# Side-chain replacements in a minibinder against AllR

The starting design was an 87-residue helical minibinder, modelled with its first two helices against the HTH-type transcriptional repressor AllR. All structures and outcomes here are model predictions, so experiments could show different effects on binding.

Target sequence: MSSLDNMLKILDLFGEQRHQASTDEIVNYLGVSKATAYRYIKSLANTGLVATDGGMVSLGPRIIELDRLVRLTDPLTTAARPVMEEVADRLGLNIMLCRYYGDKVMCADQIWPDDSIRSSYQRGRPMPLFSGATAKTILAHLSTYQLNNIMLQHADEIAAAGLGRNWAEFSANIRALRRERILISHGEVDPGLVGIGAPLFDSGSRIVGSLIFIVDEARLSALGADWLKQQIGQAADRINNCMRLSADPAP

Starting binder sequence: DERRRARRLVRRFIREIREEIRILRRLLRRSSSREVRRRPQRALRFKRRQLKVLQRFAKRPDPDPRTVFRIIKRFGKNTFGGGRRRR

Predicted starting complex, target first:
């Protein structure tokens, strides 16, 4: 692993259970010398990506600046938000945007007009990669190269999710998911909740995310799977069309 | 016994159908689009018919369990369960 990769791994240390880390914790995590850890921390601090206080390291204030810029300028977020607002207002259904990055899925935006449905989804929170319509919609549209890399790194998780015990089974299951176009999942992420997901693509037709209704079994039964698939599919089509029309290079 | 089970099943399905009717009515109040409303309106009519039939069985003193099971199967398999988690 390169020195640059090691320095950036410091950012991976922080999560919901760890908001700060000492220099010694960083040294132990990376397996580097104390002098090397100090250099990495100083470099990250100079950019504002981390902050230091009394020998403790935390995420820095530039993260807030970068988040603001993403909300203002990200093509997927800016294309999706107006569509999500209109659909949520018109139908009264909870809708979520998920984004794919670096073999991870996260909730990038949500509009929740129905607070009788509680979920674990929060903007910025990582999602399971092999569970739910959220992630499976994305997996269904990854390239063979991307799926091979995922299989090499996550074989046990893939098998545990029932997606295959080897490449032949995994690739066959992914092709089956792709043929369905709009996926429905039952209780795979949050017990009692149903996800209905459609794929979102960039202007080059690469998968970049998924658009999901989150309902319960009663709403699925009342409204019907086909109707829900039609509504989420139409919403996704509007977003995908917007992405194609904005074919100028994105930042 | 089977009679008690049949009565509990009828009461449960009545509650579920009432909730589904409430869901459908809420959506129909929010949307004026004819395309959006068409299937939910049709579903609402069917759910109201199902409710009337089940309410008649709830009033009977001794409903035949096999008749209750047959009627509920006809109305909808998803509300009867089959491996999906219940609410």
């Amino acid at each position: 692993m390169s020195s640059l990769d090691n320095m950036l791994k410091i950012l991976d240390l922080f999560g919901e259970q760890r908001h700060q880390a000492s220099t010694d914790e960083i040294v132990n995590y990376l397996g580097v010398s104390k002098a090397t850890a100090y250099r990495y921390i100083k470099s990250l601090a100079n950019t504002g990506l981390v902050a230091t206080d009394g020998g403790m390291v935390s995420l820095g204030p530039r993260i807030i600046e970068l988040d603001r810029l993403v909300r203002l300028t990200d093509p997927l977020t800016t294309a999706a938000r107006p569509v999500m607002e209109e659909v949520a207002d018109r139908l009264g259904l909870n809708i979520m945007l998920c984004r794919y990055y670096g073999d991870k899925v996260m909730c990038a935006d949500q509009i929740w007009p129905d607070d009788s449905i509680r979920s674990s989804y929060q903007r910025g929170r990582p999602m399971p990669l092999f569970s739910g319509a959220t992630a499976k919609t994305i997996l269904a549209h990854l390239s063979t190269y991307q799926l091979n890399n995922i299989m090499l790194q996550h074989a046990d998780e893939i098998a545990a999710a029932g997606l295959g015990r080897n490449w032949a089974e995994f690739s066959a299951n992914i092709r089956a998911l792709r043929r369905e176009r709009i996926l429905i999942s039952h209780g795979e992420v949050d017990p009692g909740l149903v996800g209905i997901g459609a794929p979102l693509f960039d202007s080059g037709s690469r998968i970049v995310g998924s658009l999901i209704f989150i309902v319960d079994e009663a709403r699925l039964s009342a409204l019907g799977a086909d109707w829900l698939k039609q509504q989420i599919g139409q919403a996704a089509d509007r977003i995908n069309n917007c992405m194609r029309l904005s074919a100028d290079p994105a930042p | 016994d089977e009679r008690r089970r049949a009565r509990r099943l009828v009461r449960r399905f009545i509650r579920e159908i009432r909730e589904e009717i409430r869901i459908l009515r809420r959506l129909l109040r929010r949307s004026s689009s004819r395309e959006v409303r068409r299937r939910p309106q049709r579903a609402l009519r069917f759910k109201r018919r199902q409710l009337k039939v089940l309410q008649r069985f709830a009033k009977r003193p001794d409903p035949d369990p096999r008749t209750v099971f047959r009627i509920i199967k006809r109305f909808g398999k998803n509300t009867f369960g089959g491996g999906r988690r219940r609410r």

Binder helix 1 lay along a helical stretch of the target, with E19 against A218, I23, L24 and L27 covering the surface from A218 to W227, and E20 hydrogen-bonded to S221. Further along, the binder's R26 formed a salt bridge with target D114, and R30 bonded to the backbone of D89. From helix 2, V36, R39 and P40 met the target's W227.

Residues numbered 89 or higher always belong to the target, and lower numbers to the binder. Each variant was built from the best design up to that point, called the working design, and compared with it.

## 1. I23Y/K47M

Modelling suggested that, upon I23Y/K47M, the binder lost much of its affinity. I23 in helix 1 had nestled against the target's A218, R219, A222 and L223, while K47 in helix 2 only grazed S221. The variant could not be placed reliably. A tyrosine ring may have been too bulky for the isoleucine's space, although losing the lysine could also have mattered. The starting design remained the working design.

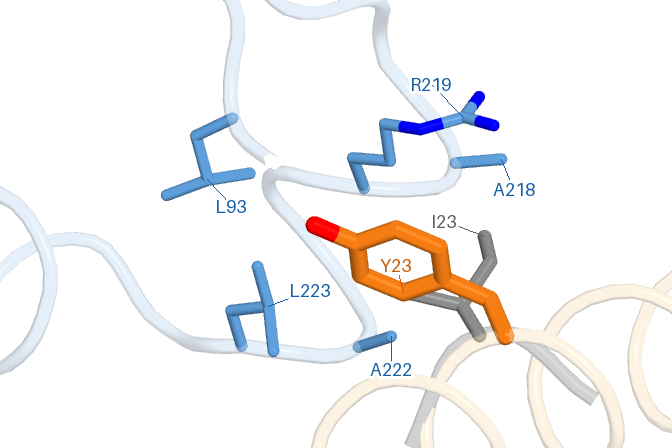
I23Y overlaid near target A218, R219, A222 and L223, with the old side chain gray, the new one orange and the target blue. The close-ups each come from a single predicted structure, whose polar contacts are dashed; a bond that most other predictions lack is treated as absent in the text.

## 2. G76K/F80D

With G76K/F80D, the complex was predicted to be more stable. Neither position 76 in helix 3 nor position 80 in a loop touched the target consistently, before or after, so contacts did not explain the gain. Lysine generally suits a helix better than glycine does, which might have helped the binder's fold. Both replacements entered the working design.

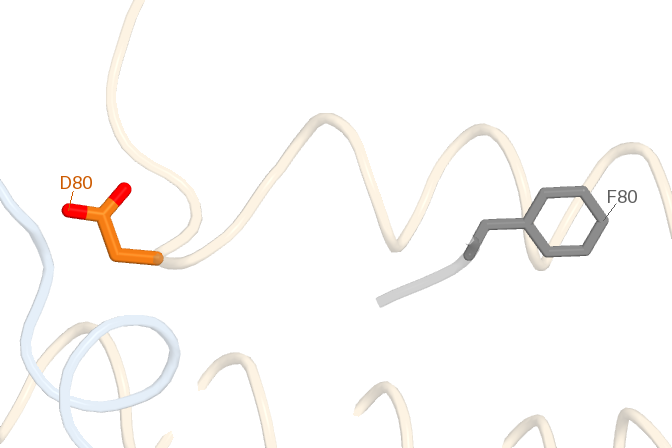
An overlay of F80D, with no target residue close enough to draw.

## 3. R4M/E20Q

As a result of R4M/E20Q, computed affinity fell sharply. Both sites lay in helix 1, but position 4 stayed clear of the target. Q20 still rested on the target's S221 and A222, yet lacked the hydrogen bond that E20 had made to S221. Glutamine has nearly the shape of glutamate without the charge, and a neutral amide is a weaker acceptor than a carboxylate, which plausibly cost the bond. Neither replacement was kept.

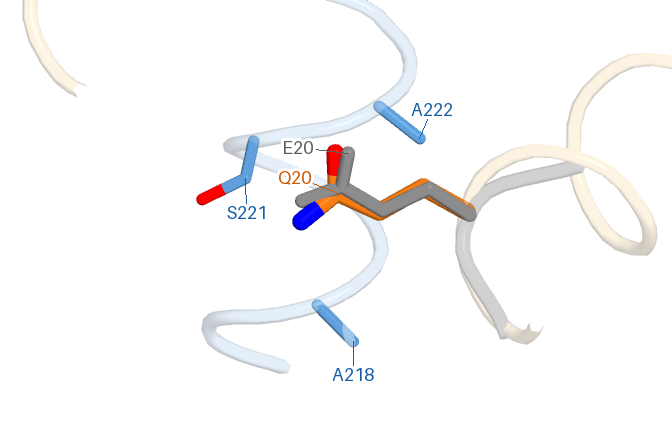
E20Q beside target A218, S221 and A222.

## 4. L24I/L27M

The L24I/L27M variant was probably a worse binder, according to the model. These helix 1 positions kept their partners: I24 touched the target's A222, and M27 touched L223 and W227. Any cost was therefore subtler than a lost contact. Isoleucine branches closer to the backbone and methionine is more flexible, so either might have fitted less snugly than leucine. Both leucines stayed.

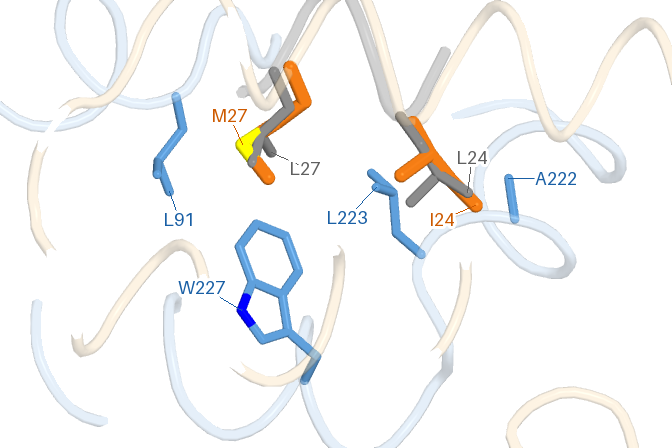
L24I and L27M with target L91, A222, L223 and W227.

## 5. R39Y/P40Y

Modelling indicated that, upon R39Y/P40Y, the binder gained affinity. The original helix 2 residues had simply leaned on the target's W227. Both tyrosines preserved that contact and added to it: Y39 hydrogen-bonded to the backbone of L223, while Y40 bonded to the backbone of L91 and lay against L223. Tyrosine offers a ring for nonpolar surfaces and a hydroxyl for exposed backbone, a likely match for this patch. Removing proline may also have steadied the helix.

The binder shifted as well. L27 traded the target's W227 for G92, S33 and V36 reached R90, and I23 left A222 and L223. The tyrosines were carried forward, and their individual shares of the gain remained unknown.

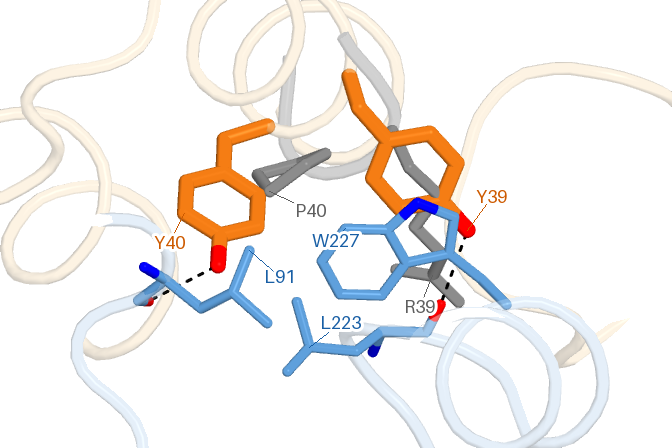
An overlay of R39Y and P40Y near target L91, L223 and W227.

## 6. V36W/Y39L

Once the binder acquired V36W/Y39L, the complex was expected to be far less stable. In helix 2, V36 had fitted against the target's R90 and L91, and Y39 had engaged L223 and W227. No dependable binding arrangement emerged for the variant. Tryptophan may have crowded the valine's site, and leucine has no side-chain group to bond with the L223 backbone. The pair was discarded.

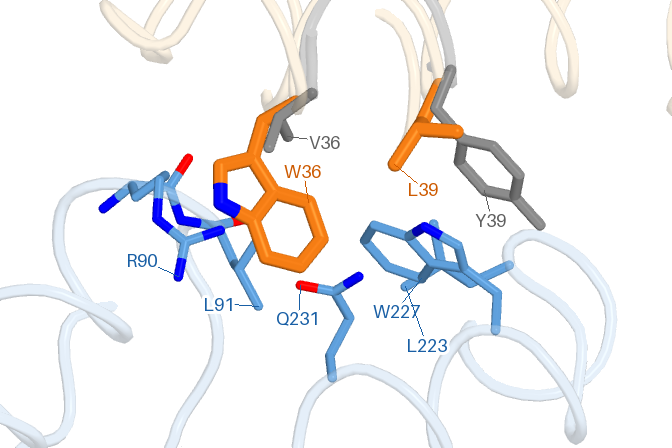
An overlay of V36W and Y39L near target R90, L91, L223 and W227.

## 7. R30K/S31M

Following R30K/S31M, predicted affinity was neither gained nor lost. R30, at the end of helix 1, had by then only brushed the target's D89, P113 and D114, and K30 likewise brushed P113. In the adjoining loop, M31 gave up the serine's hydrogen bond to the R90 backbone but settled against R90 and L91. The new packing may have offset the lost bond. The working design was unchanged.

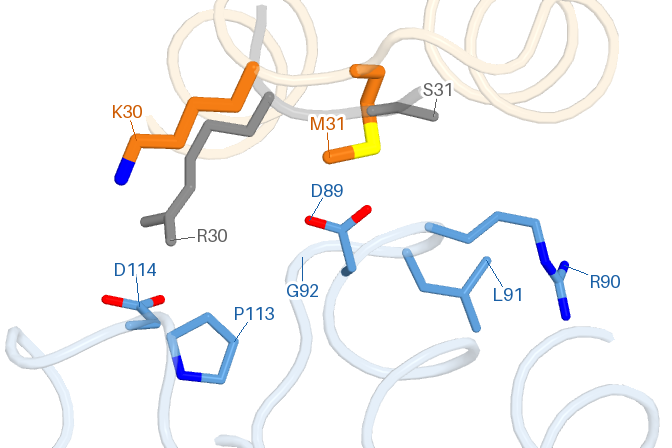
R30K and S31M near target D89, R90, L91, P113 and D114.

## 8. E20K/S31T

The E20K/S31T variant was predicted to be a much worse binder. E20 had bonded to the target's S221 and S31 to the R90 backbone, and with both replaced the model found no trustworthy placement. Threonine retains a hydroxyl, and position 31 had just accommodated methionine, so suspicion fell on the lysine. It reversed the charge and could not accept a hydrogen bond from S221. Neither replacement was retained.

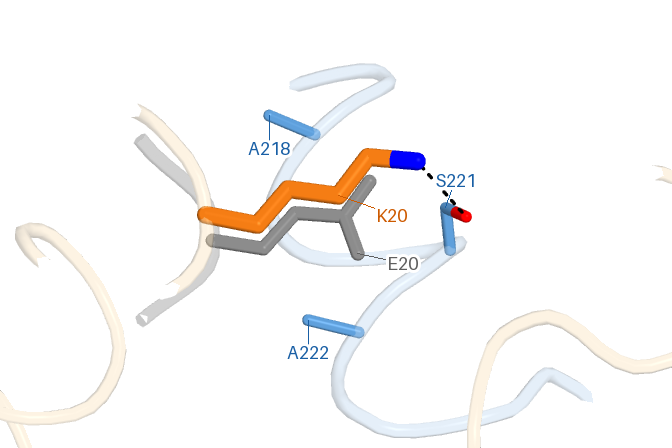
E20K beside target A218, S221 and A222.

## 9. F13G/S33D

Modelling suggested that F13G/S33D increased affinity. Position 13 in helix 1 made no lasting target contact as either residue. Loop residue D33 lay against the target's R90, just as serine had. A negative charge beside an arginine could be favorable, but no salt bridge appeared, and the contacts left the cause of the gain unresolved. Both replacements joined the working design.

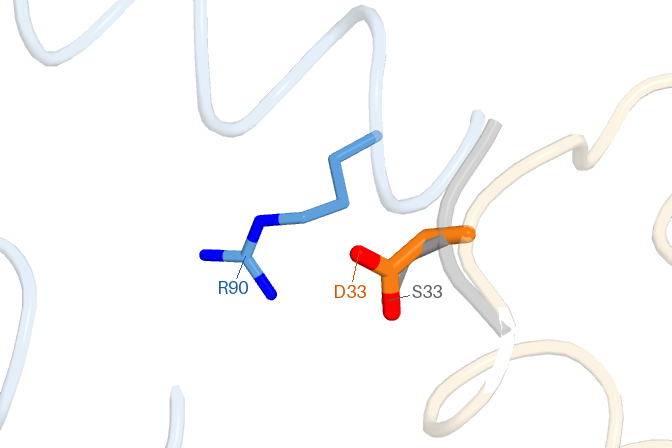
S33D beside target R90.

## 10. S31V/K52R

With S31V/K52R, the complex was computed to be about as stable as before. S31 now only skimmed the target's R90, whereas V31 packed against R90 and L91, and the binder's Y40 also gained packing on L91. Position 52 in helix 2 remained off the interface. As with methionine, extra nonpolar contact at position 31 came with no clear benefit, and the variant was set aside.

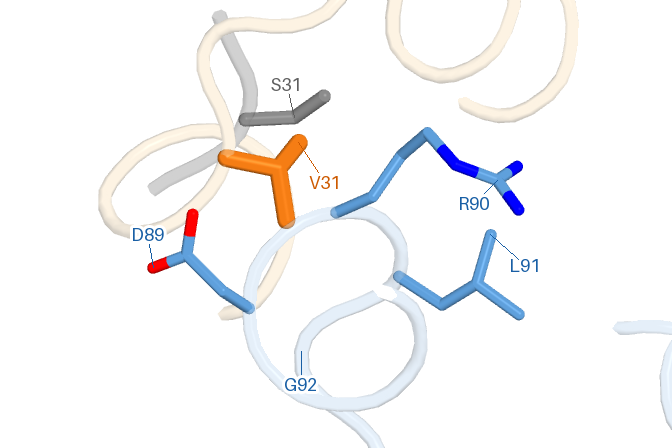
S31V near target D89, R90, L91 and G92.

## 11. E20Q/G83F

As a result of E20Q/G83F, much of the predicted affinity was lost. Loop position 83 had no regular target contact with either residue. Q20 again touched the target's S221 and A222 without the hydrogen bond. Seeing the same large loss with a different companion replacement strengthened the inference that the glutamate mattered. The working design stood.

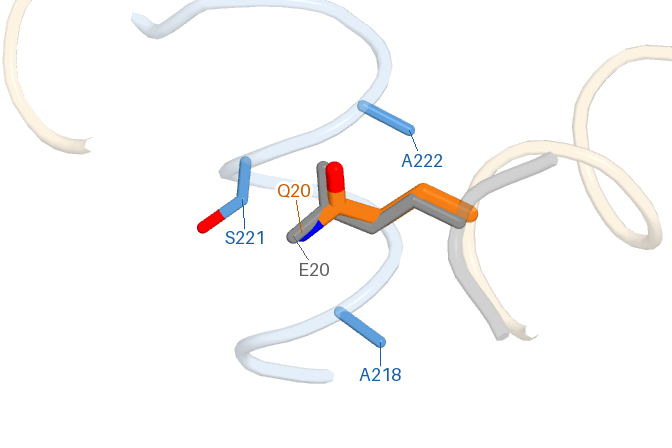
E20Q with target A218, S221 and A222.

## 12. L27D/Y40L

The L27D/Y40L variant was, by prediction, a far weaker binder. L27 had covered the target's G92 and L223, and Y40 had bonded to the L91 backbone while resting on L223 and W227. The variant had no well-defined position on the target. Aspartate brought a charge to a nonpolar contact, and leucine removed both ring and hydroxyl, so either could have been responsible. Both were dropped.

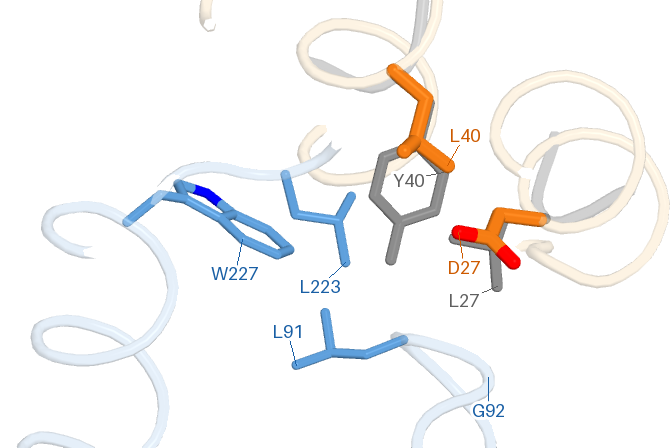
An overlay of L27D and Y40L near target L91, G92, L223 and W227.

## 13. R60L/G81R

Modelling indicated that, upon R60L/G81R, the binder roughly retained its affinity. Both positions were in loops, and position 60 stayed away from the target. G81 had faintly touched the target's A222, L223 and G224, while R81 made no consistent contact and the binder's T79 moved against S221. These peripheral contacts appeared to matter little. The variant was not adopted.

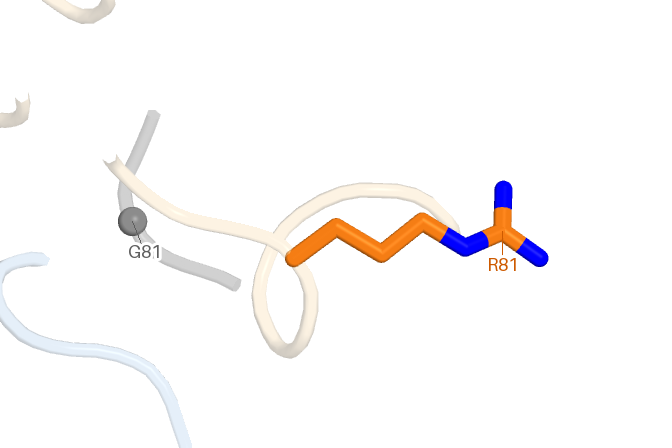
An overlay of G81R, with no target residue near enough to show.

## 14. I23D/Y39M

Once the binder carried I23D/Y39M, the modelled complex was much less stable. I23 had packed against the target's A218 and R219, but D23 disengaged, even with that arginine as a possible partner. M39 touched L223 and W227 without the tyrosine's backbone bond.

The binder shifted, bringing L27 to the target's R219 and E35 into a hydrogen bond with W227, while E20 lost its hold on S221 and A222. The damage thus seemed to spread to a residue that had not been replaced. The working design kept I23 and Y39.

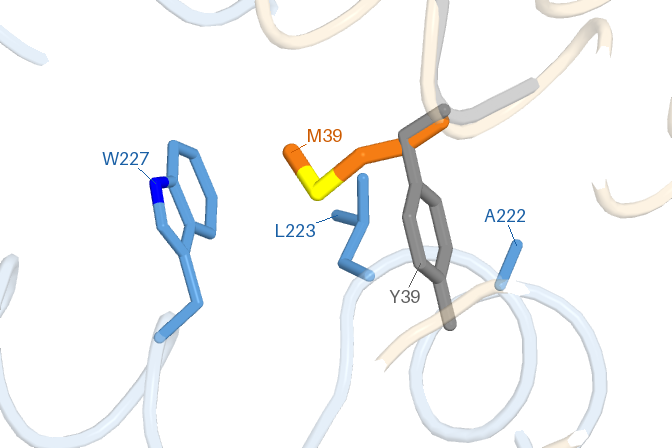
An overlay of Y39M near target A222, L223 and W227.

## 15. D80E/G81A

After D80E/G81A, computed affinity was essentially unchanged. By this stage, these loop residues had glancing contacts with the target between A222 and D226. E80 only brushed A225, A81 brushed D226, and the binder's T79 again met S221. Small additions to a loosely engaged loop apparently made little difference, and neither was carried forward.

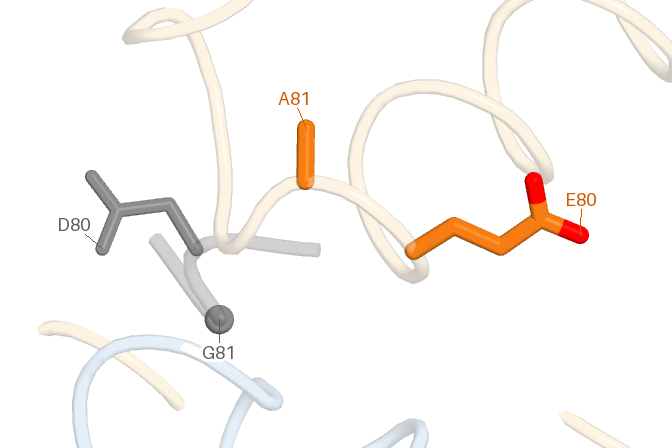
An overlay of D80E and G81A, with no target residue within drawing range.

## 16. E19D/E20D

The E19D/E20D variant was probably a far worse binder, in the model's estimate. Each helix 1 side chain kept its charge but became shorter. Position 19 lost a marginal contact with the target's A218. D20 still hydrogen-bonded to S221 and touched A222, but no longer packed against S221. Charge and a hydrogen bond alone therefore seemed insufficient. Glutamate's reach may have mattered, as may aspartate's poorer fit within a helix. Both glutamates stayed.

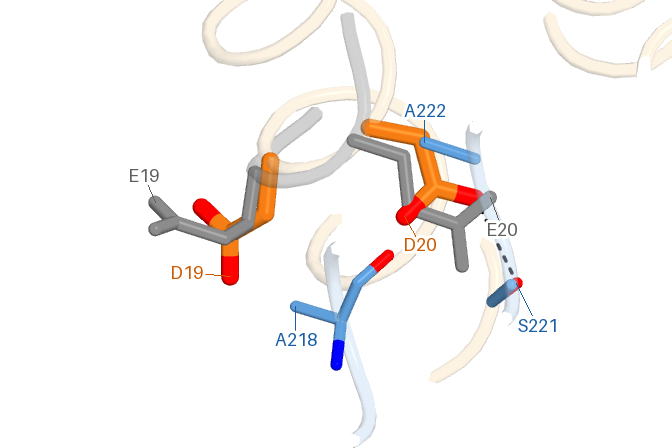
E19D and E20D near target A218, S221 and A222.

## 17. L27F/R30Y

Modelling suggested that, upon L27F/R30Y, affinity dropped steeply. F27 sat against the target's A218 and R219, away from the leucine's partners G92 and L223. R30, which in the working design now packed against P113 and bonded to its backbone, gave way to a tyrosine that hardly reached G92 and P113. The rings may have been too bulky or rigid for these helix 1 sites. The variant was not kept.

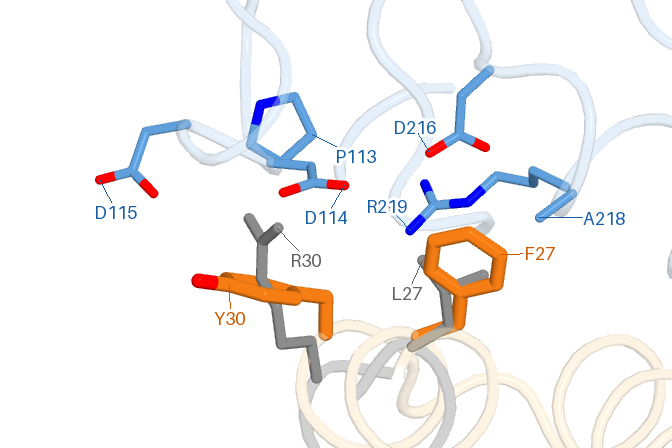
An overlay of L27F and R30Y near target P113, D114, A218 and R219.

## What the predictions favor against AllR

The best design came from variant 9 and carried F13G/S33D/R39Y/P40Y/G76K/F80D. It was predicted to bind far better than the starting design, with a confidently modelled interface.

Final binder sequence: DERRRARRLVRRGIREIREEIRILRRLLRRSSDREVRRYYQRALRFKRRQLKVLQRFAKRPDPDPRTVFRIIKRFKKNTDGGGRRRR

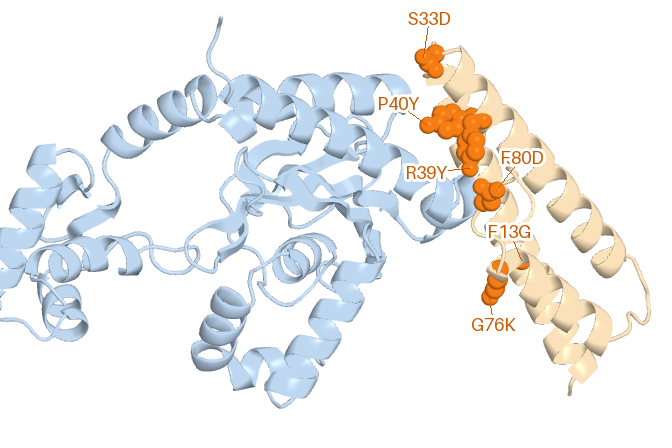
The whole final complex, with the target pale blue, the binder pale orange and side chains that differ from the start as orange spheres.

Every variant changed a pair of residues, so preferences at single positions remain inferences. On binder helix 1, the predictions favor glutamate at position 20, bonding to the target's S221 and packing against it and A222. They also favor medium-sized aliphatic side chains: I23 on A218 and R219, L24 on A222, and L27 on G92 and L223. The binder's R30 reached the P113 backbone, though a variant with lysine there fared about as well.

On helix 2, they favor tyrosines at 39 and 40, resting on the target's W227 and bonding to the backbones of L223 and L91, respectively. A compact V36 fitted against R90 and L91, K47 bonded to the S221 backbone, and the loop residue D33 lay beside R90. Loop positions 31 and 81 appeared tolerant.

The predictions argue against neutralizing, reversing or shortening E20, placing aspartate or an aromatic ring at 23 or 27, putting tryptophan at 36, and exchanging either tyrosine for a nonpolar chain that cannot bond to the target's backbone.